# Nanobody recognition of a mixed nonpolar and basic sheet surface on elongation factor 1-beta

The target is elongation factor 1-beta from Thermoprotei, possibly a single domain of it. Proteins of this family help recharge elongation factor 1-alpha with GTP during translation. The binder is a nanobody of 120 residues.

The site poses a mixed chemical problem. Nonpolar side chains on a β-sheet offer greasy surface to bury, but lysines and arginines surround them, and exposed backbone near the chain's end needs hydrogen-bonding partners. A binder must satisfy all three features at once. Every structure and every ranking below was computed; none has been tested at the bench, and whether any of these designs binds is unknown.

Target sequence: MSSGSSYGQVVVVMKIYPKGVEVDLKDIVNEFKERIDQKYRILKWEEEYIAFGYKALRLYVLAPEELEGGTEELENIAKSIEAVDNVDIELVSRVMF

Starting nanobody sequence: QVQLQESGGGLVQAGGSLRLSCAASGSISGIIARGWYRQAPGKQRELVAHSTSDGTTNYADSVKGRFTISRDNAKNTVYLQMNSLKPEDTAVYYCNAYSMRSPDTFSAYWGQGTQVTVSS

The two are predicted to dock like this:
Amino acid sequence: MSSGSSYGQVVVVMKIYPKGVEVDLKDIVNEFKERIDQKYRILKWEEEYIAFGYKALRLYVLAPEELEGGTEELENIAKSIEAVDNVDIELVSRVMF
Amino acid sequence: QVQLQESGGGLVQAGGSLRLSCAASGSISGIIARGWYRQAPGKQRELVAHSTSDGTTNYADSVKGRFTISRDNAKNTVYLQMNSLKPEDTAVYYCNAYSMRSPDTFSAYWGQGTQVTVSS
Repeated sequence: MSSGSSYGQVVVVMKIYPKGVEVDLKDIVNEFKERIDQKYRILKWEEEYIAFGYKALRLYVLAPEELEGGTEELENIAKSIEAVDNVDIELVSRVMF
Repeated sequence: QVQLQESGGGLVQAGGSLRLSCAASGSISGIIARGWYRQAPGKQRELVAHSTSDGTTNYADSVKGRFTISRDNAKNTVYLQMNSLKPEDTAVYYCNAYSMRSPDTFSAYWGQGTQVTVSS
């Protein structure tokens, strides 16, 4: 809704730590995609190698700039995923037009 | 800067099909996502379909199962295949792109639009 009619958008950069090395990060991406509201869209995701086969997931999520509650909804959705251990917000950056 | 050009719009009868194209040129190396939006007269612009280079796709509920976004990376072009068209699909269709030039710098670009008219 807002993304099609709104000038004000941000990218929320989230770091998601899976519960273990056996977790396929693509599965987290897919589950997150299914759970987020239509006002959010994943623009990009990538893996960050940590150590000994353990990788974290970085998500770049498009969101309305004037989002009530800030990033809380996105954090709660990510934390609700069974395979997720922890979630950090690395950055909230305005989209330039 | 990124330039986007839509093509493939036109007049089509209900139940018909069209394929829209969106060619990208300019500083395209930073593009991380491409999509299609539409705007009918008197209505807000709405998302139709969205695709990331990582393979993630999203569709508006109103078009799921009928529309398919795809890309040809060699031509820097994304497509929207529109099947089983309905009069309510009548709108100007815009392609867009999101670009990341650095980990904290993001931009959006829009095409000029192409008209799709579905007659009953």

Residues are numbered sequentially along each chain shown, not by an antibody scheme. In the starting model, CDR1 and CDR2 covered the target's Lys33 and the strand from Arg41 to Trp45. CDR3 reached across the nonpolar sheet to the target's final strand and tail, from Leu91 to Phe97. The starting design was the first current lead.

## Phenylalanine in place of Tyr98, threonine in place of Ala108

In silico, the affinity of the candidate with phenylalanine in place of Tyr98 and threonine in place of Ala108 declined greatly relative to the starting design, which remained the current lead. Both positions are in CDR3. Tyr98 had packed among the target's Gln9, Leu43, Leu62 and Val95 and hydrogen-bonded to Gln9. Phenylalanine kept the nonpolar contacts but lost Gln9. Thr108 kept the backbone pairing with the target's Met96 and touched Val95 as well as Phe97. The missing hydroxyl probably hurt, but the binding arrangement also shifted, and the two replacements were not separated.

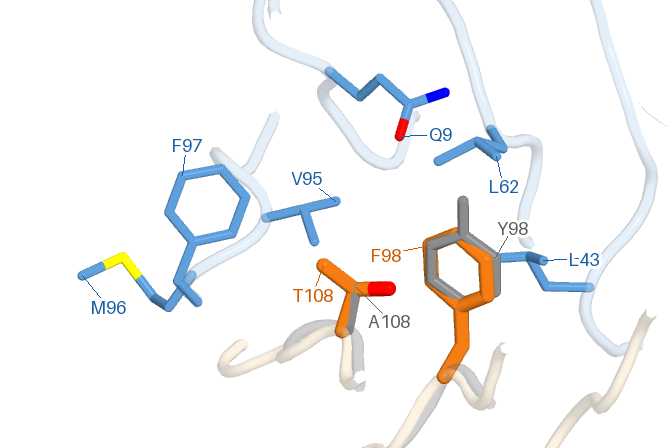
Phenylalanine in place of Tyr98 and threonine in place of Ala108, with old side chains in gray, new ones in orange, and the target's Gln9, Leu43, Leu62, Val95, Met96 and Phe97 in blue. These views use one predicted model apiece and draw its polar contacts as dashes; some don't hold up in repeat predictions, and the text doesn't count them.

## Leucine in place of Phe106

Predicted affinity class for leucine in place of Phe106: severely compromised. The current lead was unchanged. Phe106, in CDR3, had packed on the target's Val11, Tyr60 and Ser93 while its backbone paired with that of Met96. The model could not place Leu106 reliably, so its contacts cannot be read. Leucine is nonpolar too, which suggests that greasiness alone was not enough and that the flat aromatic ring mattered.

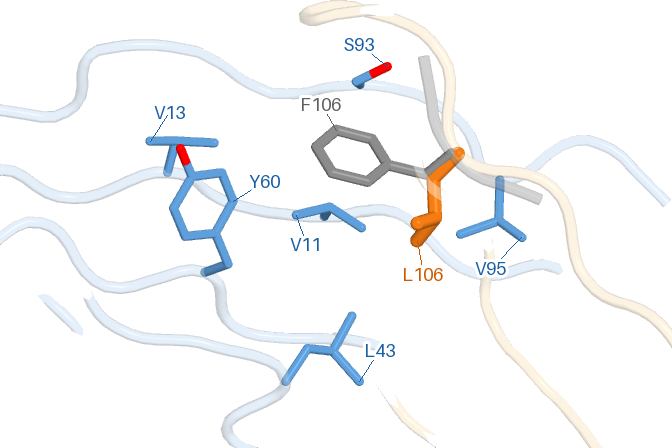
Leucine in place of Phe106, near the target's Val11, Val13, Leu43, Tyr60, Ser93 and Val95.

## Glycine in place of Asp104

With glycine in place of Asp104, the nanobody was predicted to prove a far inferior binder, and the starting design stayed in the lead. Asp104, in CDR3, had packed on the target's Leu91 and formed a backbone hydrogen bond to Ser93. Glycine kept that bond but, having no side chain, lost the packing. New hydrogen bonds from the binder's Tyr37 to the target's Gln9 and from Asn58 to the backbone of Ile42 did not compensate. Glycine's added backbone flexibility may have contributed.

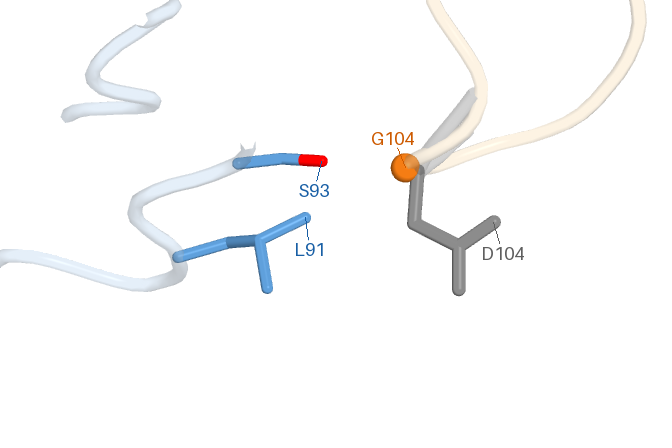
Glycine in place of Asp104, beside the target's Leu91 and Ser93.

## Glutamate in place of Asp104, methionine in place of Phe106

Logged: glutamate in place of Asp104 with methionine in place of Phe106. Predicted affinity for the target worsened greatly, and the current lead was kept. These CDR3 positions had contacted the target's Leu91 and Ser93, and its Val11, Tyr60, Ser93 and Met96, respectively. Neither new residue could be positioned with confidence. Methionine is nonpolar but lacks a ring, a plausible liability here, while glutamate keeps the charge on a longer side chain. The share of each in the decline is unknown.

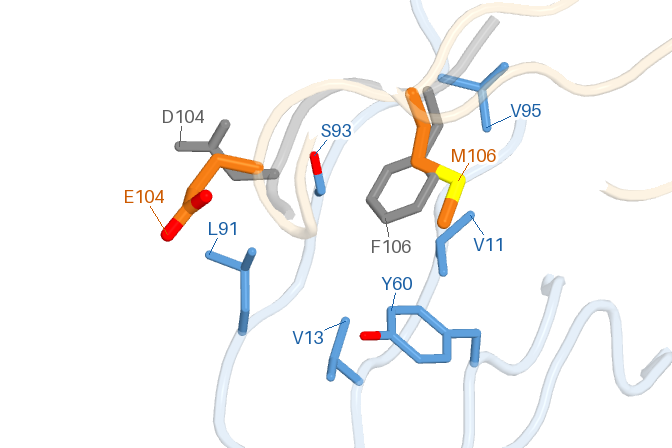
Glutamate in place of Asp104 and methionine in place of Phe106, around the target's Val11, Val13, Tyr60, Leu91, Ser93 and Val95.

## Valine in place of Thr57, threonine in place of Ser107

This candidate carried valine in place of Thr57, in CDR2, and threonine in place of Ser107, in CDR3; it was predicted to underperform the current lead, which was retained. Position 57 kept its backbone hydrogen bond to the target's Lys33. Ser107 had made only marginal contact with Val95 and Met96, whereas Thr107 packed on Met96. Nothing was visibly lost, so the contacts do not explain the decline, nor do they show which replacement caused it.

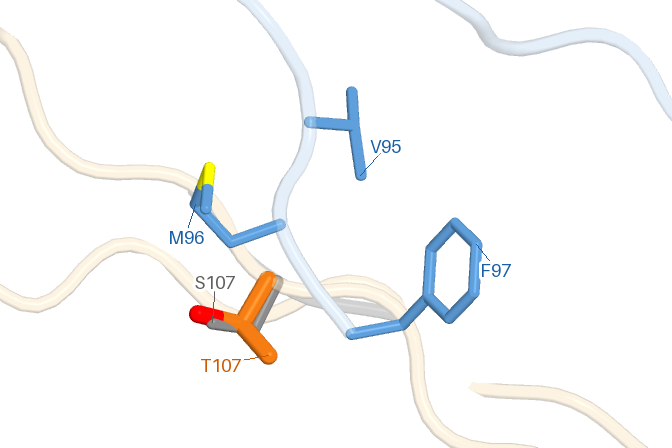
Threonine in place of Ser107, from the candidate that also carried valine in place of Thr57, near the target's Val95, Met96 and Phe97.

## Glycine in place of Asp54, glutamine in place of Thr56

Put simply, glycine in place of Asp54 and glutamine in place of Thr56 were together predicted to make this nanobody stick to the target far less tightly. They were not carried forward. In CDR2, Asp54 had packed on the target's Trp45 and hydrogen-bonded to its backbone, while Thr56 packed on Lys33. Gly54 made no lasting contact. Gln56 turned to Trp45, packing and hydrogen-bonding there, and gave up Lys33. Losing the Asp54 side chain is a likely cause, though not an isolated one.

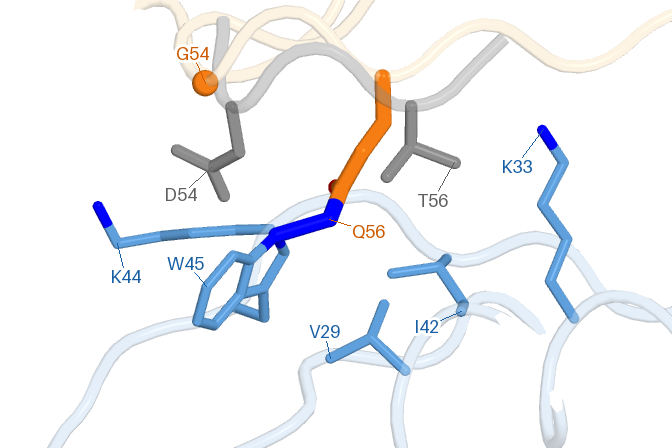
Glycine in place of Asp54 and glutamine in place of Thr56, near the target's Val29, Lys33, Ile42, Lys44 and Trp45.

## Phenylalanine in place of both Asp54 and Tyr98

In silico, the affinity of the candidate with phenylalanine in place of both Asp54 and Tyr98 fell far below that of the current lead, still the starting design. Asp54 had supplied the hydrogen bond to the backbone of the target's Trp45, and Tyr98 the one to Gln9. Phenylalanine's side chain can form neither. The modelled placement of both new residues was too uncertain to interpret, and the effects cannot be divided between them.

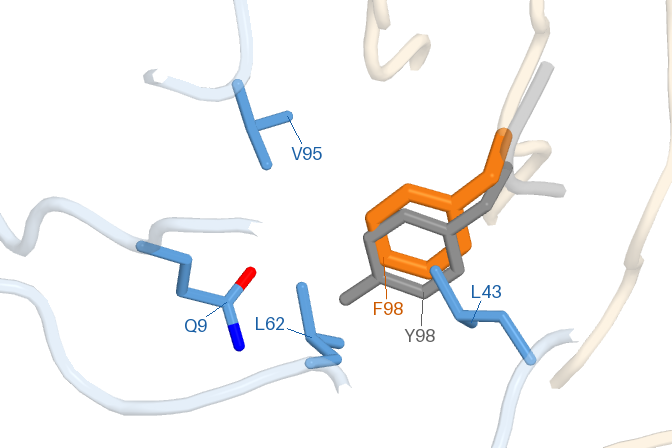
Phenylalanine in place of Tyr98, from the candidate that also carried phenylalanine in place of Asp54, near the target's Gln9, Leu43, Leu62 and Val95.

## Methionine in place of Ala108

Predicted affinity class for methionine in place of Ala108: essentially unaltered. The starting design stayed the current lead. At this CDR3 position, both residues paired backbone to backbone with the target's Met96 and packed on Phe97. The larger nonpolar side chain was evidently accommodated in the model, but it brought no new kind of contact.

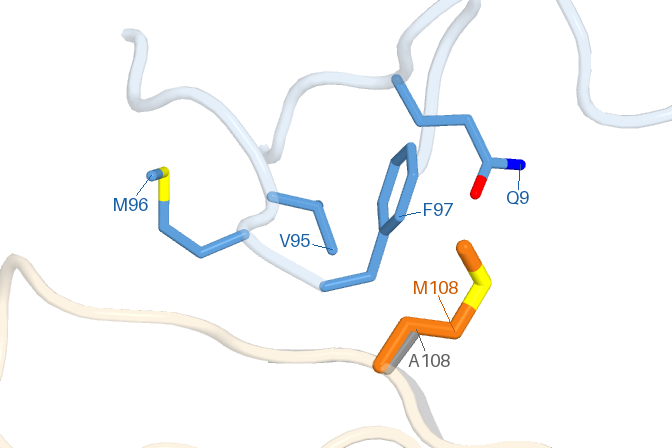
Methionine in place of Ala108, near the target's Gln9, Val95, Met96 and Phe97.

## Phenylalanine in place of His50, tyrosine in place of Ser107

With phenylalanine in place of His50 and tyrosine in place of Ser107, the nanobody was predicted to prove a superior binder, and this candidate became the current lead. In CDR2, His50 had packed on the target's Arg41 and hydrogen-bonded to the backbone of Ile42. Phe50 gave up that bond but packed on Leu43 as well as Arg41. In CDR3, Tyr107 packed on Met96, which Ser107 had scarcely reached. Greater nonpolar and aromatic contact probably helped, but the pair was tested together.

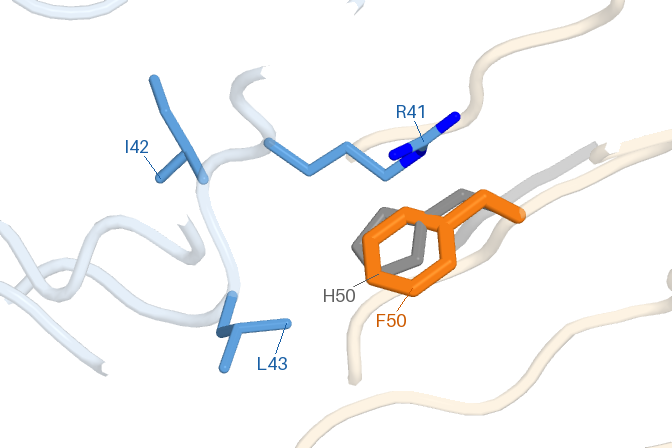
Phenylalanine in place of His50, near the target's Arg41, Ile42 and Leu43, from the candidate that also carried tyrosine in place of Ser107.

## Glutamine in place of Phe106

Logged: glutamine in place of Phe106, now on the lead carrying Phe50 and Tyr107. Predicted affinity for the target worsened greatly, so the replacement was dropped. Phe106 had occupied the nonpolar surface around the target's Val11 and Tyr60. Gln106 had no trustworthy modelled position. Its polar amide would be expected to suit such a surface poorly.

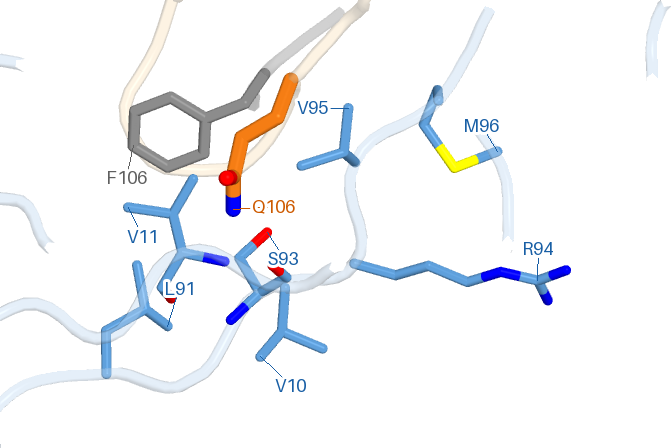
Glutamine in place of Phe106, laid onto the earlier design's pose, near the target's Val10, Val11, Leu91, Ser93, Arg94, Val95 and Met96.

## Isoleucine in place of Asp54

This candidate carried isoleucine in place of Asp54 and was predicted to underperform the current lead, which was retained. Asp54 had hydrogen-bonded to the target's Trp45. Ile54 packed on that residue instead, but its side chain cannot hydrogen-bond. Here the replacement stood alone, so the decline points to the loss of a polar group at this CDR2 position.

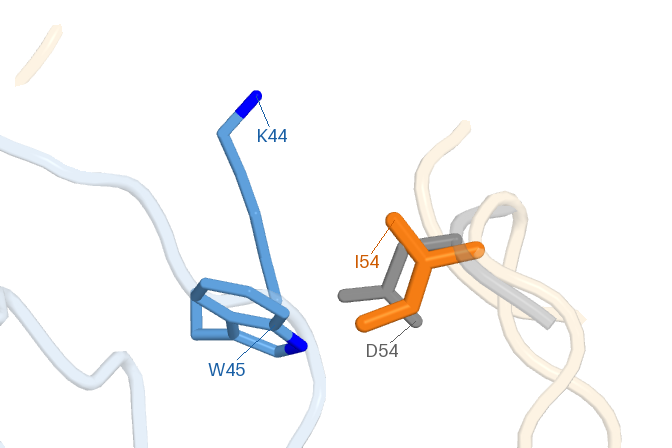
Isoleucine in place of Asp54, beside the target's Lys44 and Trp45.

## Phenylalanine in place of Tyr107

Put simply, phenylalanine in place of Tyr107 was predicted to make this nanobody stick to the target about as before. The lead kept its tyrosine. Both aromatic side chains packed on the target's Met96, and the binder's Trp110 additionally packed on Phe97. The tyrosine hydroxyl therefore seemed dispensable at this CDR3 position.

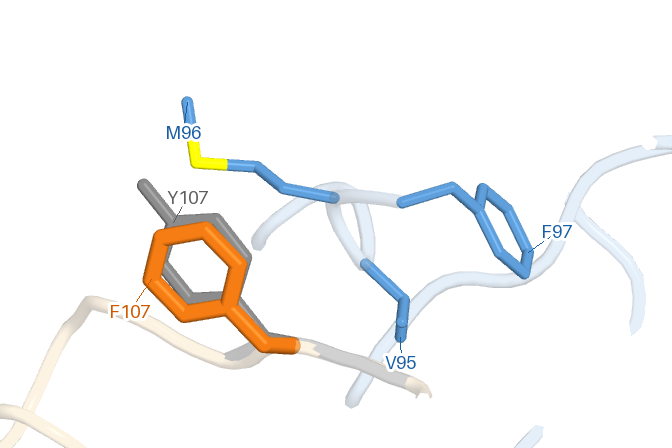
Phenylalanine in place of Tyr107, near the target's Val95, Met96 and Phe97.

## Serine in place of Asp54

In silico, the affinity of the candidate with serine in place of Asp54 was roughly on par with that of the current lead, which did not change. Ser54 packed on the target's Trp45 and its side chain hydrogen-bonded to that residue's backbone. A small polar side chain without charge thus appeared able to do the work of aspartate, suggesting that the hydrogen bond mattered more than the negative charge.

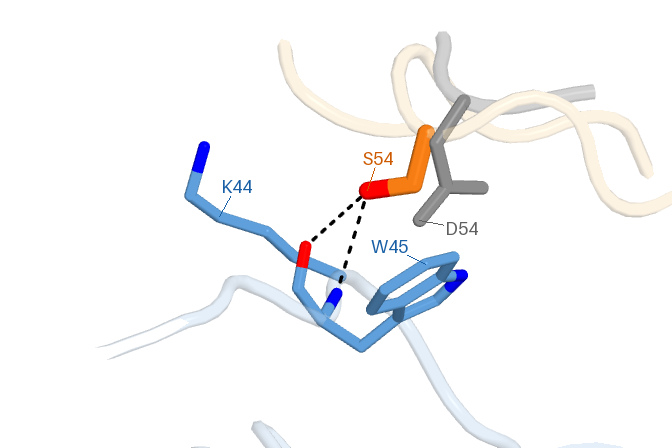
Serine in place of Asp54, beside the target's Lys44 and Trp45.

## Histidine in place of Thr56, serine in place of Tyr107

Predicted affinity class for histidine in place of Thr56 with serine in place of Tyr107: compromised. The lead stood. Thr56, in CDR2, had packed on the target's Lys33; the bulkier His56 only grazed Val29, Asn30, Lys33 and Trp45. In CDR3, Ser107 lost the firm packing of Tyr107 on Met96. Weaker contact at both places fits the decline, but the two contributions remain mixed.

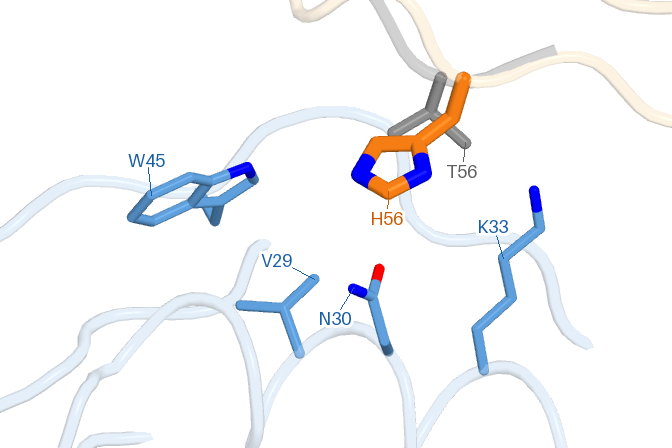
Histidine in place of Thr56, near the target's Val29, Asn30, Lys33 and Trp45, from the candidate that also carried serine in place of Tyr107.

## Valine in place of Thr56

With valine in place of Thr56, the nanobody was predicted to prove a superior binder, and valine was carried forward in a new current lead. Like threonine, Val56 packed on the target's Lys33. A hydrogen bond between the binder's Asp54 and the target's Trp45 was no longer seen in this model. The contacts alone do not account for the gain; one possibility is that a nonpolar side chain of similar size suits the carbon chain of Lys33 better.

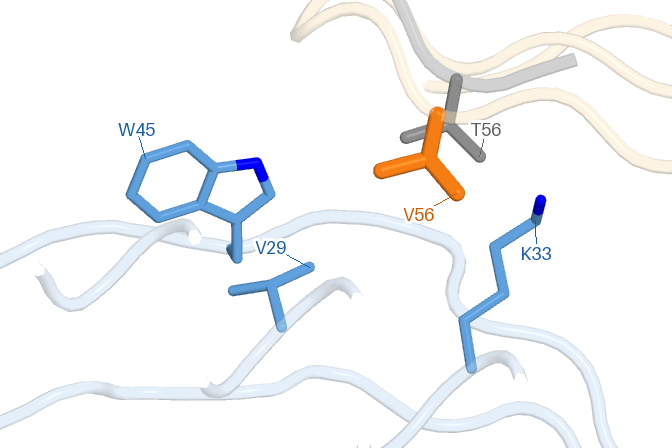
Valine in place of Thr56, near the target's Val29, Lys33 and Trp45.

## Histidine in place of Phe50, aspartate in place of Asn58

Logged: histidine in place of Phe50 with aspartate in place of Asn58. Predicted affinity for the target was maintained, roughly, and the current lead stayed in place. In CDR2, His50 recovered the hydrogen bond to the backbone of the target's Ile42 but lost packing on Leu43. Asp58 formed salt bridges with Lys33 and Arg41, where Asn58 had made little contact. The binder's Tyr37 lost its hydrogen bond to Arg41. These gains and losses may have offset one another.

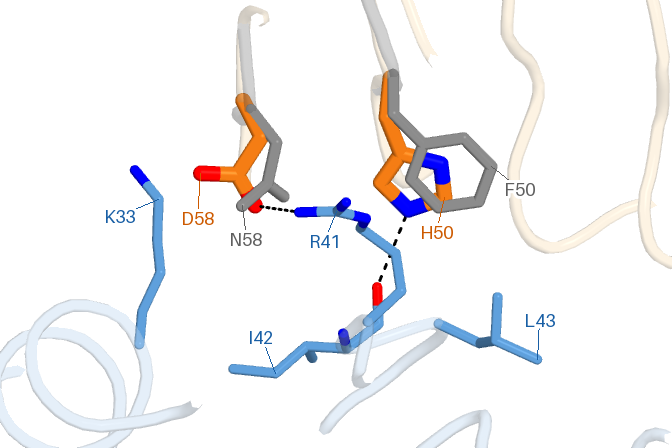
Histidine in place of Phe50 and aspartate in place of Asn58, near the target's Lys33, Arg41, Ile42 and Leu43.

## Arginine in place of Phe106

This candidate carried arginine in place of Phe106 and was predicted to underperform the current lead by a wide margin; the lead kept its phenylalanine. Phe106 had packed on the target's Val11, Tyr60, Ser93 and Val95. Arg106 could not be placed dependably. A positive charge is a likely mismatch for this largely nonpolar patch on a target already rich in basic residues.

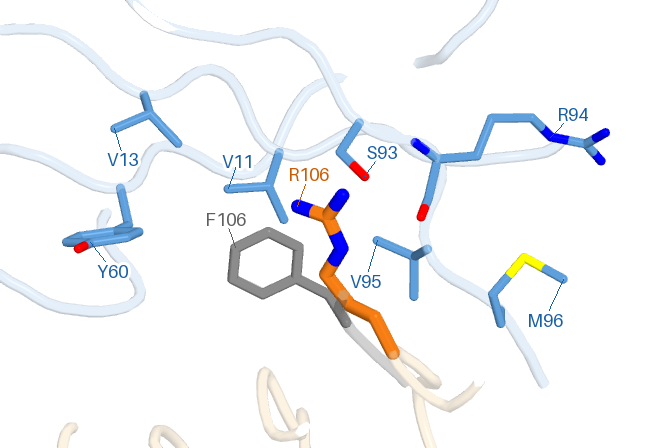
Arginine in place of Phe106, laid onto the earlier design's pose, near the target's Val11, Val13, Tyr60, Ser93, Arg94, Val95 and Met96.

## The final lead

The best design overall was the lead carrying phenylalanine in place of His50, valine in place of Thr56 and tyrosine in place of Ser107. It was predicted to bind far better than the starting design, through a confidently modelled interface. In that model Asp54 did hydrogen-bond to the backbone of the target's Trp45, so the bond's apparent loss when Val56 was introduced deserves little weight.

Final nanobody sequence: QVQLQESGGGLVQAGGSLRLSCAASGSISGIIARGWYRQAPGKQRELVAFSTSDGVTNYADSVKGRFTISRDNAKNTVYLQMNSLKPEDTAVYYCNAYSMRSPDTFYAYWGQGTQVTVSS

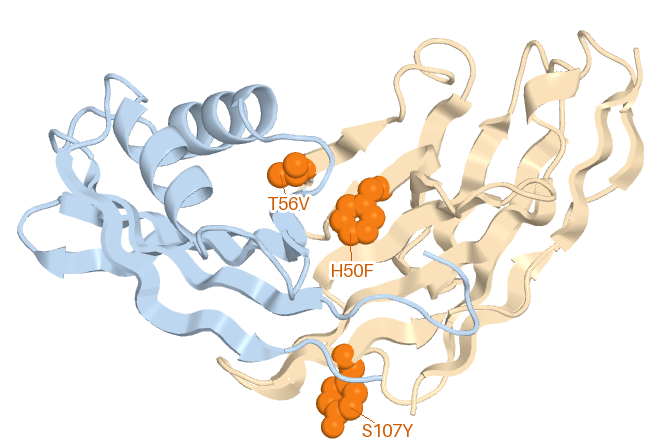
The whole final complex, with the target in pale blue, the nanobody in pale orange, and the side chains that differ from the start shown as orange spheres.

## What this target wants from a binder

The predictions favored a CDR3 that fills the nonpolar sheet and pairs with the target's tail. Position 106 was the most demanding: it called for phenylalanine, and leucine, glutamine and arginine each brought a large predicted loss on their own. Methionine did no better, though it was tried only alongside a change at Asp104. Aspartate was favored at 104, since glycine alone was costly even with the backbone bond to Ser93 intact. Tyrosine at 98 looked valuable for joining nonpolar packing to a hydrogen bond with Gln9, but phenylalanine was never tested there by itself.

Other CDR3 positions were more forgiving. An aromatic residue at 107 suited Met96, with tyrosine and phenylalanine about equal. Position 108 accepted alanine or methionine while its backbone paired with Met96.

In CDR2, position 54 favored a small polar side chain able to hydrogen-bond to the backbone of Trp45: aspartate and serine were comparable, and isoleucine was worse. At 56, compact valine was preferred over threonine against Lys33, while the larger glutamine and histidine appeared only in weaker combinations. Phenylalanine at 50 belonged to an improved pair, yet its own benefit is unproven, because histidine there with Asp58 performed about equally. That result leaves an acidic residue at 58, facing Lys33 and Arg41, as an open possibility.

The predictions advise against replacing the aromatic ring at 106, removing the side chain at 104, or trading the polar group at 54 for grease. They also suggest that contacts alone can mislead, since some candidates kept or gained contacts and were still predicted to bind less well.